Design review of a minibinder against a 3-hydroxyacyl-CoA dehydrogenase NAD binding domain

The target is a 3-hydroxyacyl-CoA dehydrogenase NAD binding domain-containing protein from Acidimicrobiia, possibly a single domain of it. The site spans several beta strands and the helices and loops around them. All structures and binding effects described here are computed, and none has been tested by experiment.

Target sequence: MTDSVRTVGVVGTGVIGAGWTVRVLARGHDVVAWDPAPDAEDRLRAAIERDWPSAVKLGLFPKADPSRFMWADSAEDLAGRVDWIQESAPENEVVKRPLLQALAAHSGPEVIIASSSSGLLPPQPSGRLRPSGAGADRTPV

Starting binder, 84 residues: MKELKFKSKDGKSRVTAYKDENGKIFLDLKLSSEDPDELREFLEKAYEKIGKKLNLSERQREFFGPFAEFDVLFREALLELKEQ

At the start, the binder's third strand pairs with the target's backbone at I113 and S115. Its second helix lies across the target's W84 and W20, with salt bridges to target residues R6, R27 and D83. Each candidate is made from the best design so far, the incumbent, and compared with it. All mutations are in the binder.

Q60E, in the second helix, is predicted to impair binding. The glutamine hydrogen-bonds to the backbone of the target's E110 and rests against E110 and I112, whereas glutamate only grazes I112. The pose shifts, and the binder also loses the S57 hydrogen bond to target E110 and the K30 contact with target S118. The likely cause is that an amide able to donate a hydrogen bond has become an acid beside another acid. The starting design stays.

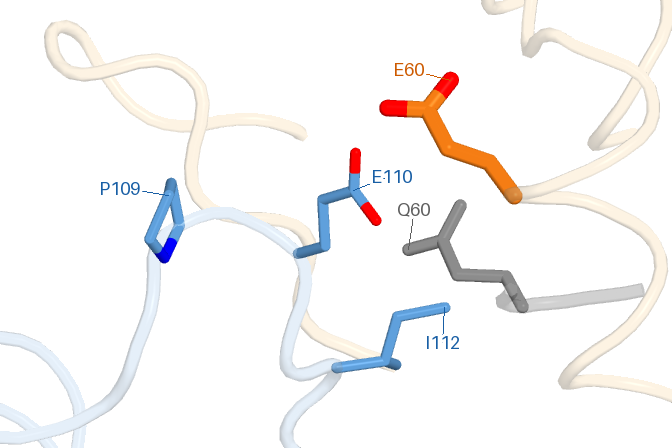
Q60E near target residues P109, E110 and I112, with the old side chain in gray, the new one in orange and the target's residues in blue. Throughout, dashed lines are the polar contacts of just the one model drawn; a bond that most other predictions lack is treated as absent in the text.

L27D/L73M changes the third strand and the second helix, and is expected to hurt. Aspartate 27 keeps the backbone pairing and the contact with target A114, but gives up the leucine's packing against W84 and I112. Methionine 73 only brushes the target's R23, which the leucine lay against, and L58. A charge in a hydrophobic patch is a plausible cost, though the two mutations cannot be judged separately. Neither is kept.

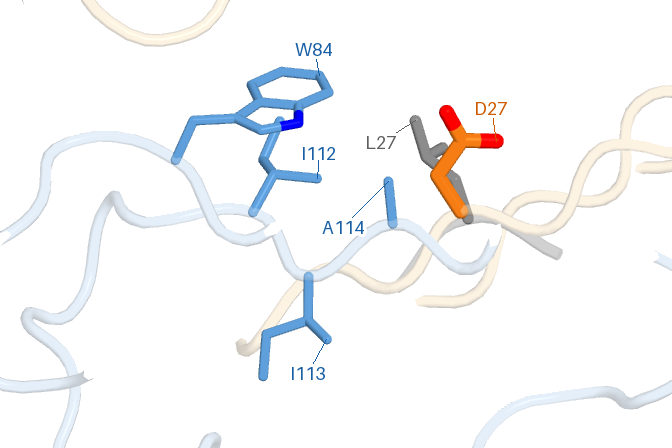
L27D with target residues W84, I112, I113 and A114.

K7Y/F70M, in the first strand and the second helix, is predicted to improve binding. Position 7 has no lasting contact with the target as either residue. Methionine 70 retains the phenylalanine's packing on the target's W20, V24 and R27 but leaves R23, and the shifted pose drops the contacts of binder K30 and L73. A flexible hydrophobic chain may fit this helical surface more easily than a ring, but the contacts do not explain the gain, and neither mutation can take the credit alone. This candidate becomes the incumbent.

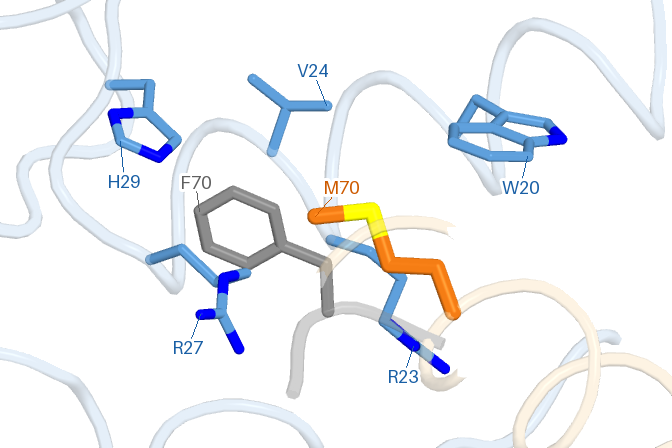
F70M with target residues W20, R23, V24, R27 and H29.

F74Q, further along the second helix, is predicted to be harmless, with no clear gain. In the incumbent, the phenylalanine lies against the target's I16. Glutamine instead hydrogen-bonds to the backbone of I16 and W20 and packs against G19 and W20. These new contacts may offset the loss of the ring. The incumbent keeps F74.

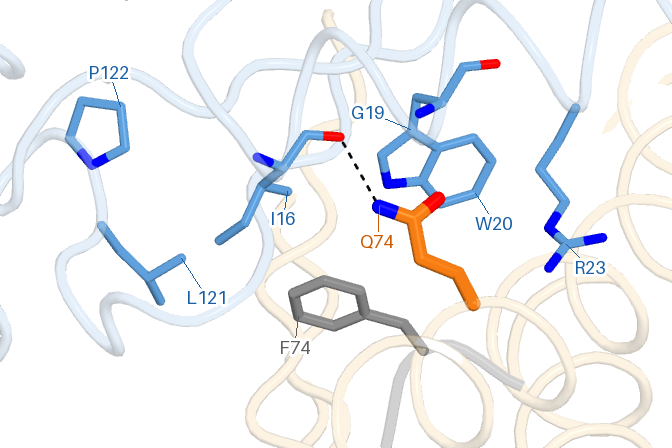
F74Q with target residues I16, G19, W20 and R23.

K24D, in the third strand, is predicted to be severely damaging. The lysine runs along the target's A104 and I113, and hydrogen-bonds to S107 and to the backbone of G108 and V111. Aspartate retains only a glancing contact with A104. It is much shorter and cannot donate hydrogen bonds to backbone carbonyls, which probably accounts for the size of the loss. The mutation is dropped.

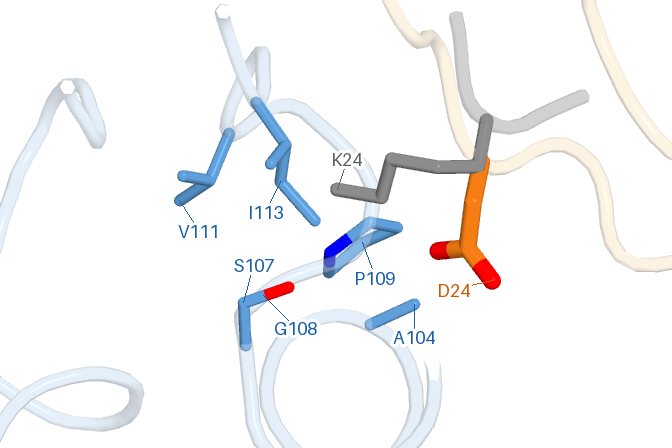
K24D with target residues A104, S107, G108, V111 and I113.

At the neighboring strand position, I25V is predicted to be tolerated, leaving binding about the same. Valine, like isoleucine, packs against the target's I112 and pairs with the backbone of I113. In the shifted pose, binder D28 adds a hydrogen bond to the backbone of target G119, without a net benefit. Both side chains are beta-branched and suit a strand, so the extra carbon appears dispensable. The incumbent is unchanged.

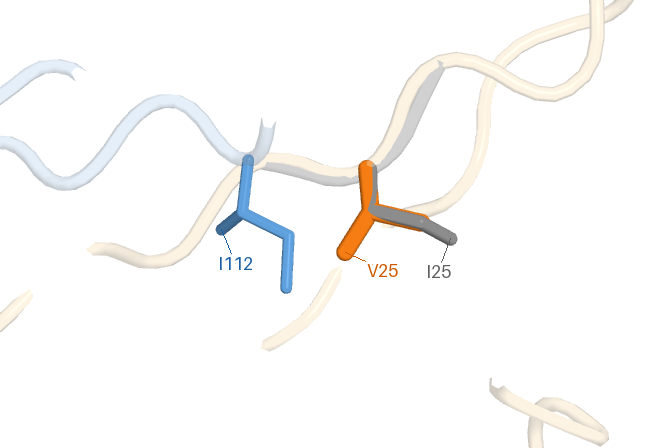
I25V beside target residue I112, with the old binder laid onto the new pose.

L27Y, also in the third strand, is predicted to be harmful. Tyrosine touches the same target residues as leucine, W84, I112 and A114, and preserves the backbone pairing. However, the pose moves and binder F64 comes away from W84, suggesting that the larger ring crowds a space shared by strand and helix. Together with the earlier aspartate candidate, this points to a preference for a medium-sized hydrophobic residue. L27 stays.

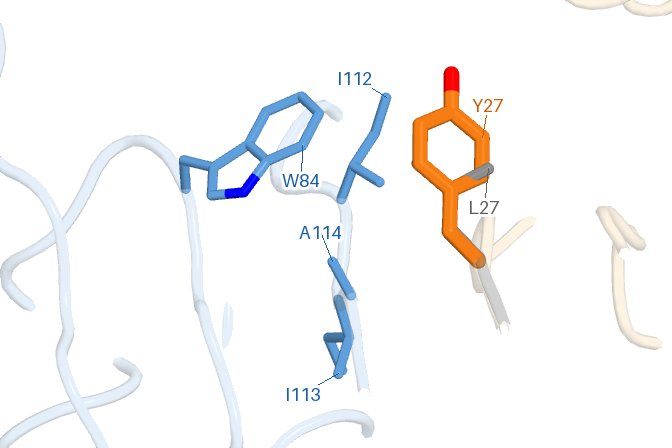
L27Y with target residues W84, I112, I113 and A114, the old binder superimposed on the new pose.

K24Y/E80T, in the third strand and near the end of the second helix, is expected to hurt badly. Tyrosine 24 packs against the target's A104 and hydrogen-bonds to its backbone, but loses the lysine's interactions with S107, G108, V111 and I113. Position 80 makes no stable contact before or after. E80T cannot be ruled out as a contributor, but the result matches K24D and suggests that bulk is no substitute for lysine's flexible reach and charged tip. Both mutations are discarded.

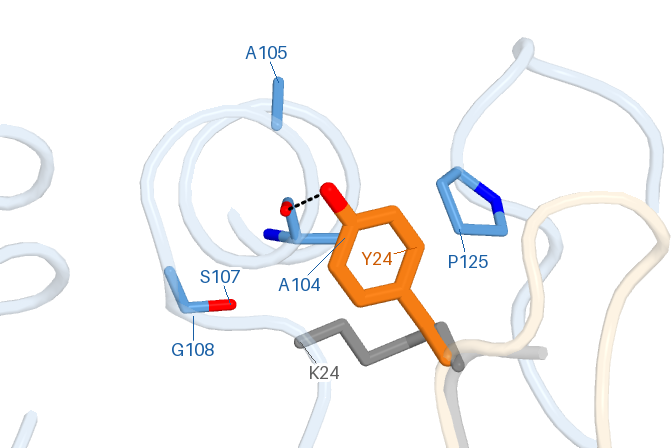
K24Y with target residues A104, S107 and G108, the old binder laid onto the new pose.

F67K, in the middle of the second helix, is predicted to impair binding. The phenylalanine sits against the target's V8, W20 and W84, while lysine merely brushes R23. As the pose shifts, binder M70 also loses its packing on W20, V24 and R27. The ring therefore seems both to cover a hydrophobic patch and to hold the next helical turn against the target. The incumbent retains it.

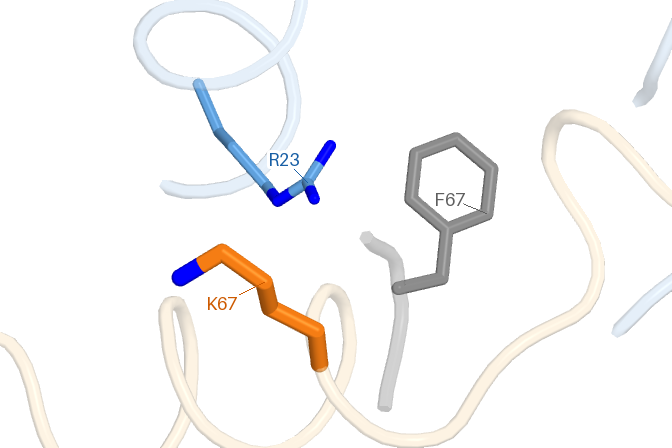
F67K near target residue R23, with the old binder superimposed on the new pose.

E69D/E76D shortens two acidic side chains on the second helix and is predicted to be damaging. Neither glutamate has a persistent target contact in the incumbent. Aspartate 69 forms a salt bridge with the target's R27, and aspartate 76 makes no steady contact, so the contacts do not account for the loss. Aspartate is less favorable in a helix than glutamate, which may outweigh the new bridge. The pair is not carried forward.

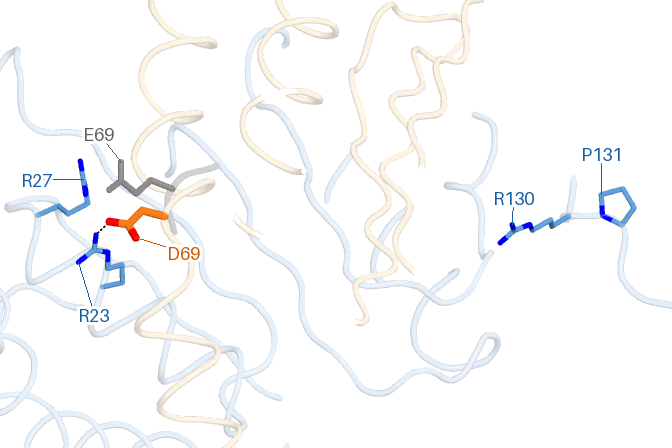
E69D with target residues R23, R27, R130 and P131.

L29I, in the third strand, is predicted to be advantageous. Both residues pair with the backbone of the target's S115 and S117, so the visible gains lie elsewhere. In the shifted pose, binder R59 packs against target E110, F74 against W20, and R75 hydrogen-bonds to S116. Isoleucine's preference for strands may steady this segment and help seat the helix. This candidate is the new incumbent.

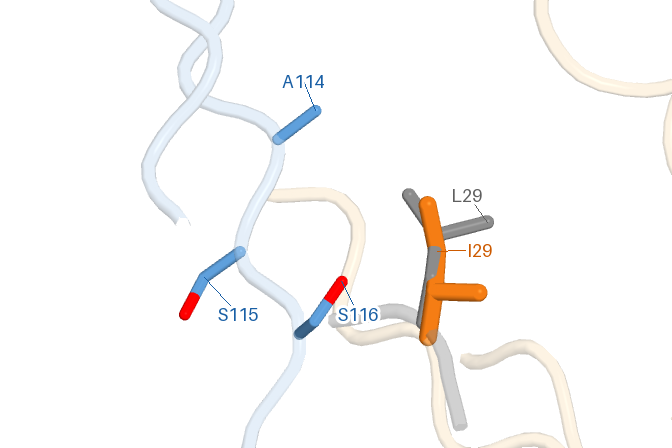
L29I with target residues A114, S115 and S116, the old binder laid onto the new pose.

D71H, in the second helix, is expected to hurt. Histidine packs against the target's W20, as aspartate does, but the pose changes. Binder F64 and P66 gain contacts with target I112 and R27, respectively, while I29 loses its pairing with S117, R59 leaves E110 and R75 loses its bond to S116. The bulkier ring may push the binder out of its previous seating. D71 is retained.

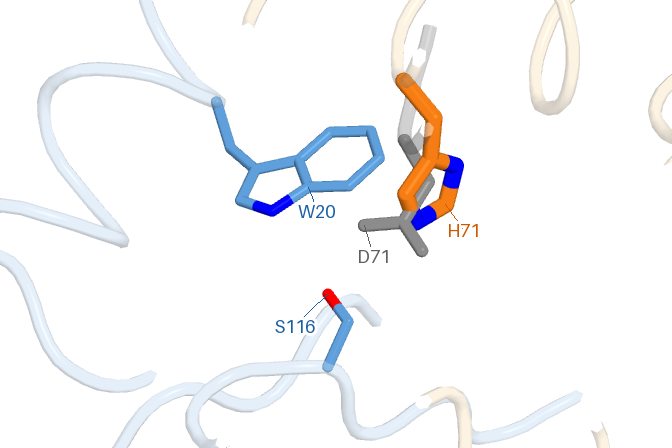
D71H with target residues W20 and S116.

R14M, in the second strand, is predicted to be harmless and to bring no advantage. Neither arginine nor methionine stays in contact with the target, consistent with a position that contributes little to the interface. The incumbent stands.

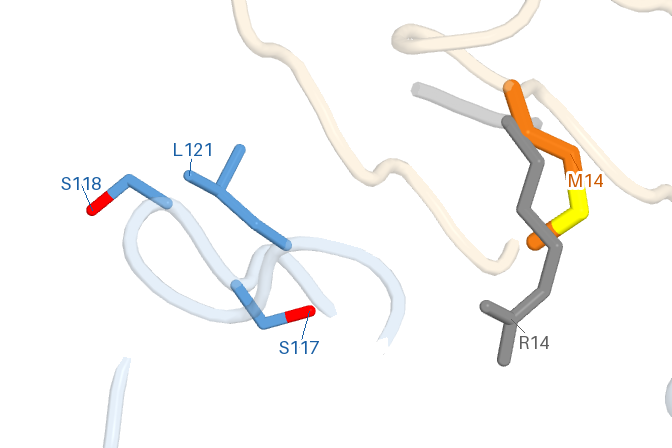
R14M near target residues S117, S118 and L121.

F63I, in the second helix, is predicted to be helpful. The phenylalanine touches the target's R6, V8, H29 and W84, and isoleucine keeps only R6 and W84. Meanwhile, binder F67 gains contact with H29, and D71 forms a hydrogen bond to W20. With the overall pose holding, the smaller hydrophobic residue may leave its neighbors room to settle. This candidate takes over as the incumbent.

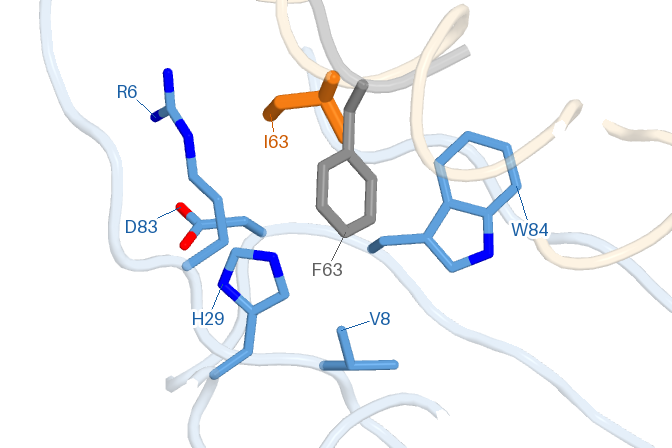
F63I with target residues R6, V8, H29, D83 and W84.

D71H, now made with I63 in place, is predicted to be very harmful. Histidine again packs against the target's W20 but lacks the hydrogen bond that aspartate now makes to it. The pose shifts, and binder F67 loses target H29. The penalty may be larger this time because the aspartate is doing more: its carboxylate is well suited to accept a hydrogen bond from a tryptophan ring. The incumbent is kept.

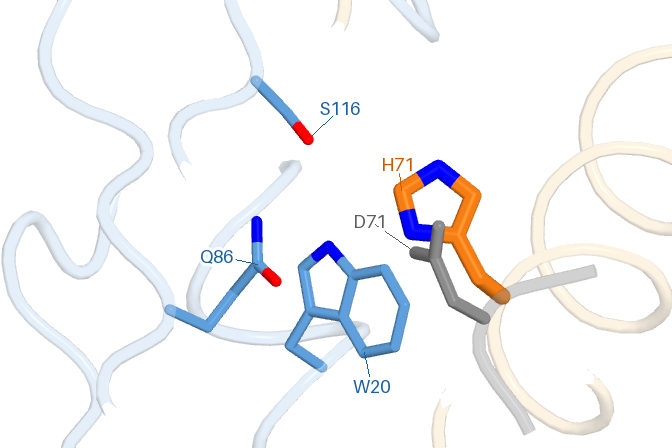
D71H with target residues W20, Q86 and S116.

F74R, in the second helix, is predicted to impair binding sharply. In this incumbent, the phenylalanine covers the target's I16, G19, W20 and R23, while arginine touches only G19 and R23. The shifted pose also breaks the contacts of binder R59 with E110 and F67 with H29, and the D71 hydrogen bond to W20. Since glutamine was tolerated here in an earlier incumbent, polarity alone is an unlikely explanation. A positive charge beside R23, with packing lost and no hydrogen bonds in exchange, fits better. F74 stays.

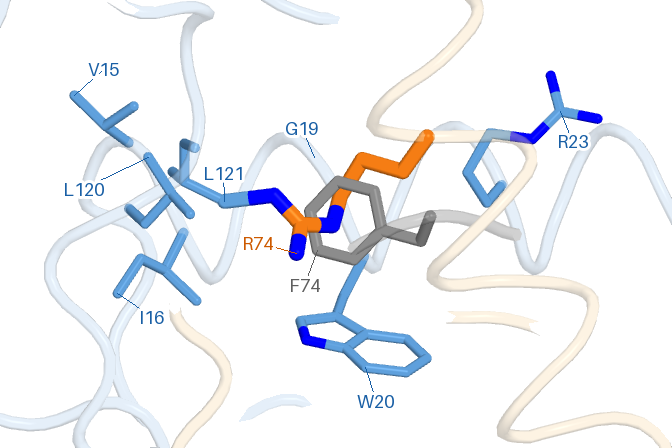
F74R with target residues I16, G19, W20 and R23.

The best design overall carries K7Y/L29I/F63I/F70M. It is predicted to bind far better than the starting design, and its interface is modeled with confidence.

Final sequence: MKELKFYSKDGKSRVTAYKDENGKIFLDIKLSSEDPDELREFLEKAYEKIGKKLNLSERQREIFGPFAEMDVLFREALLELKEQ

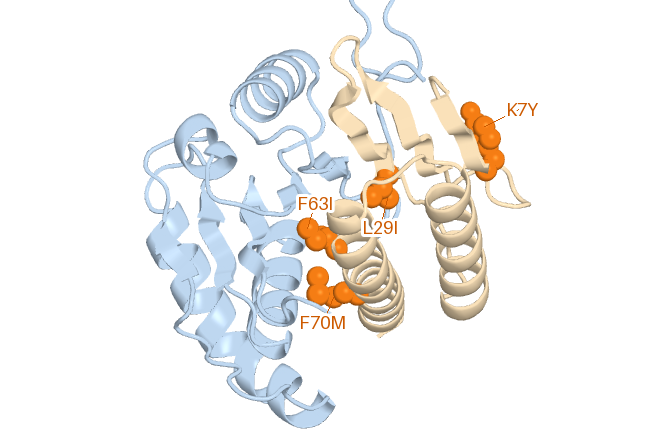
The final complex, with the target in pale blue, the binder in pale orange and the side chains that differ from the start as orange spheres.

Against this target, the predictions favor a binder strand that pairs with the target's I113, S115 and S117. On that strand, they favor lysine at 24 to reach the target's S107 to V111 loop, isoleucine or valine at 25, leucine at 27 against W84 and I112, and isoleucine over leucine at 29.

On the helix, they favor a neutral amide at 60 beside the target's E110, a compact hydrophobic residue at 63, and phenylalanine at 67 against V8, H29 and W84. Around the target's W20, they favor aspartate at 71 and phenylalanine at 74, where glutamine was tolerated in an earlier design. Methionine at 70 is supported only in combination with Y7. The modeled interface also retains salt bridges from binder R59 to target D83 and from binder E62 to target R6, though neither position was varied.

The predictions argue against replacing K24, and against an acid at 60, tyrosine at 27, lysine at 67, histidine at 71 or arginine at 74. The aspartates introduced at 27, 69 and 76 also look unfavorable, although each was tried only as part of a pair.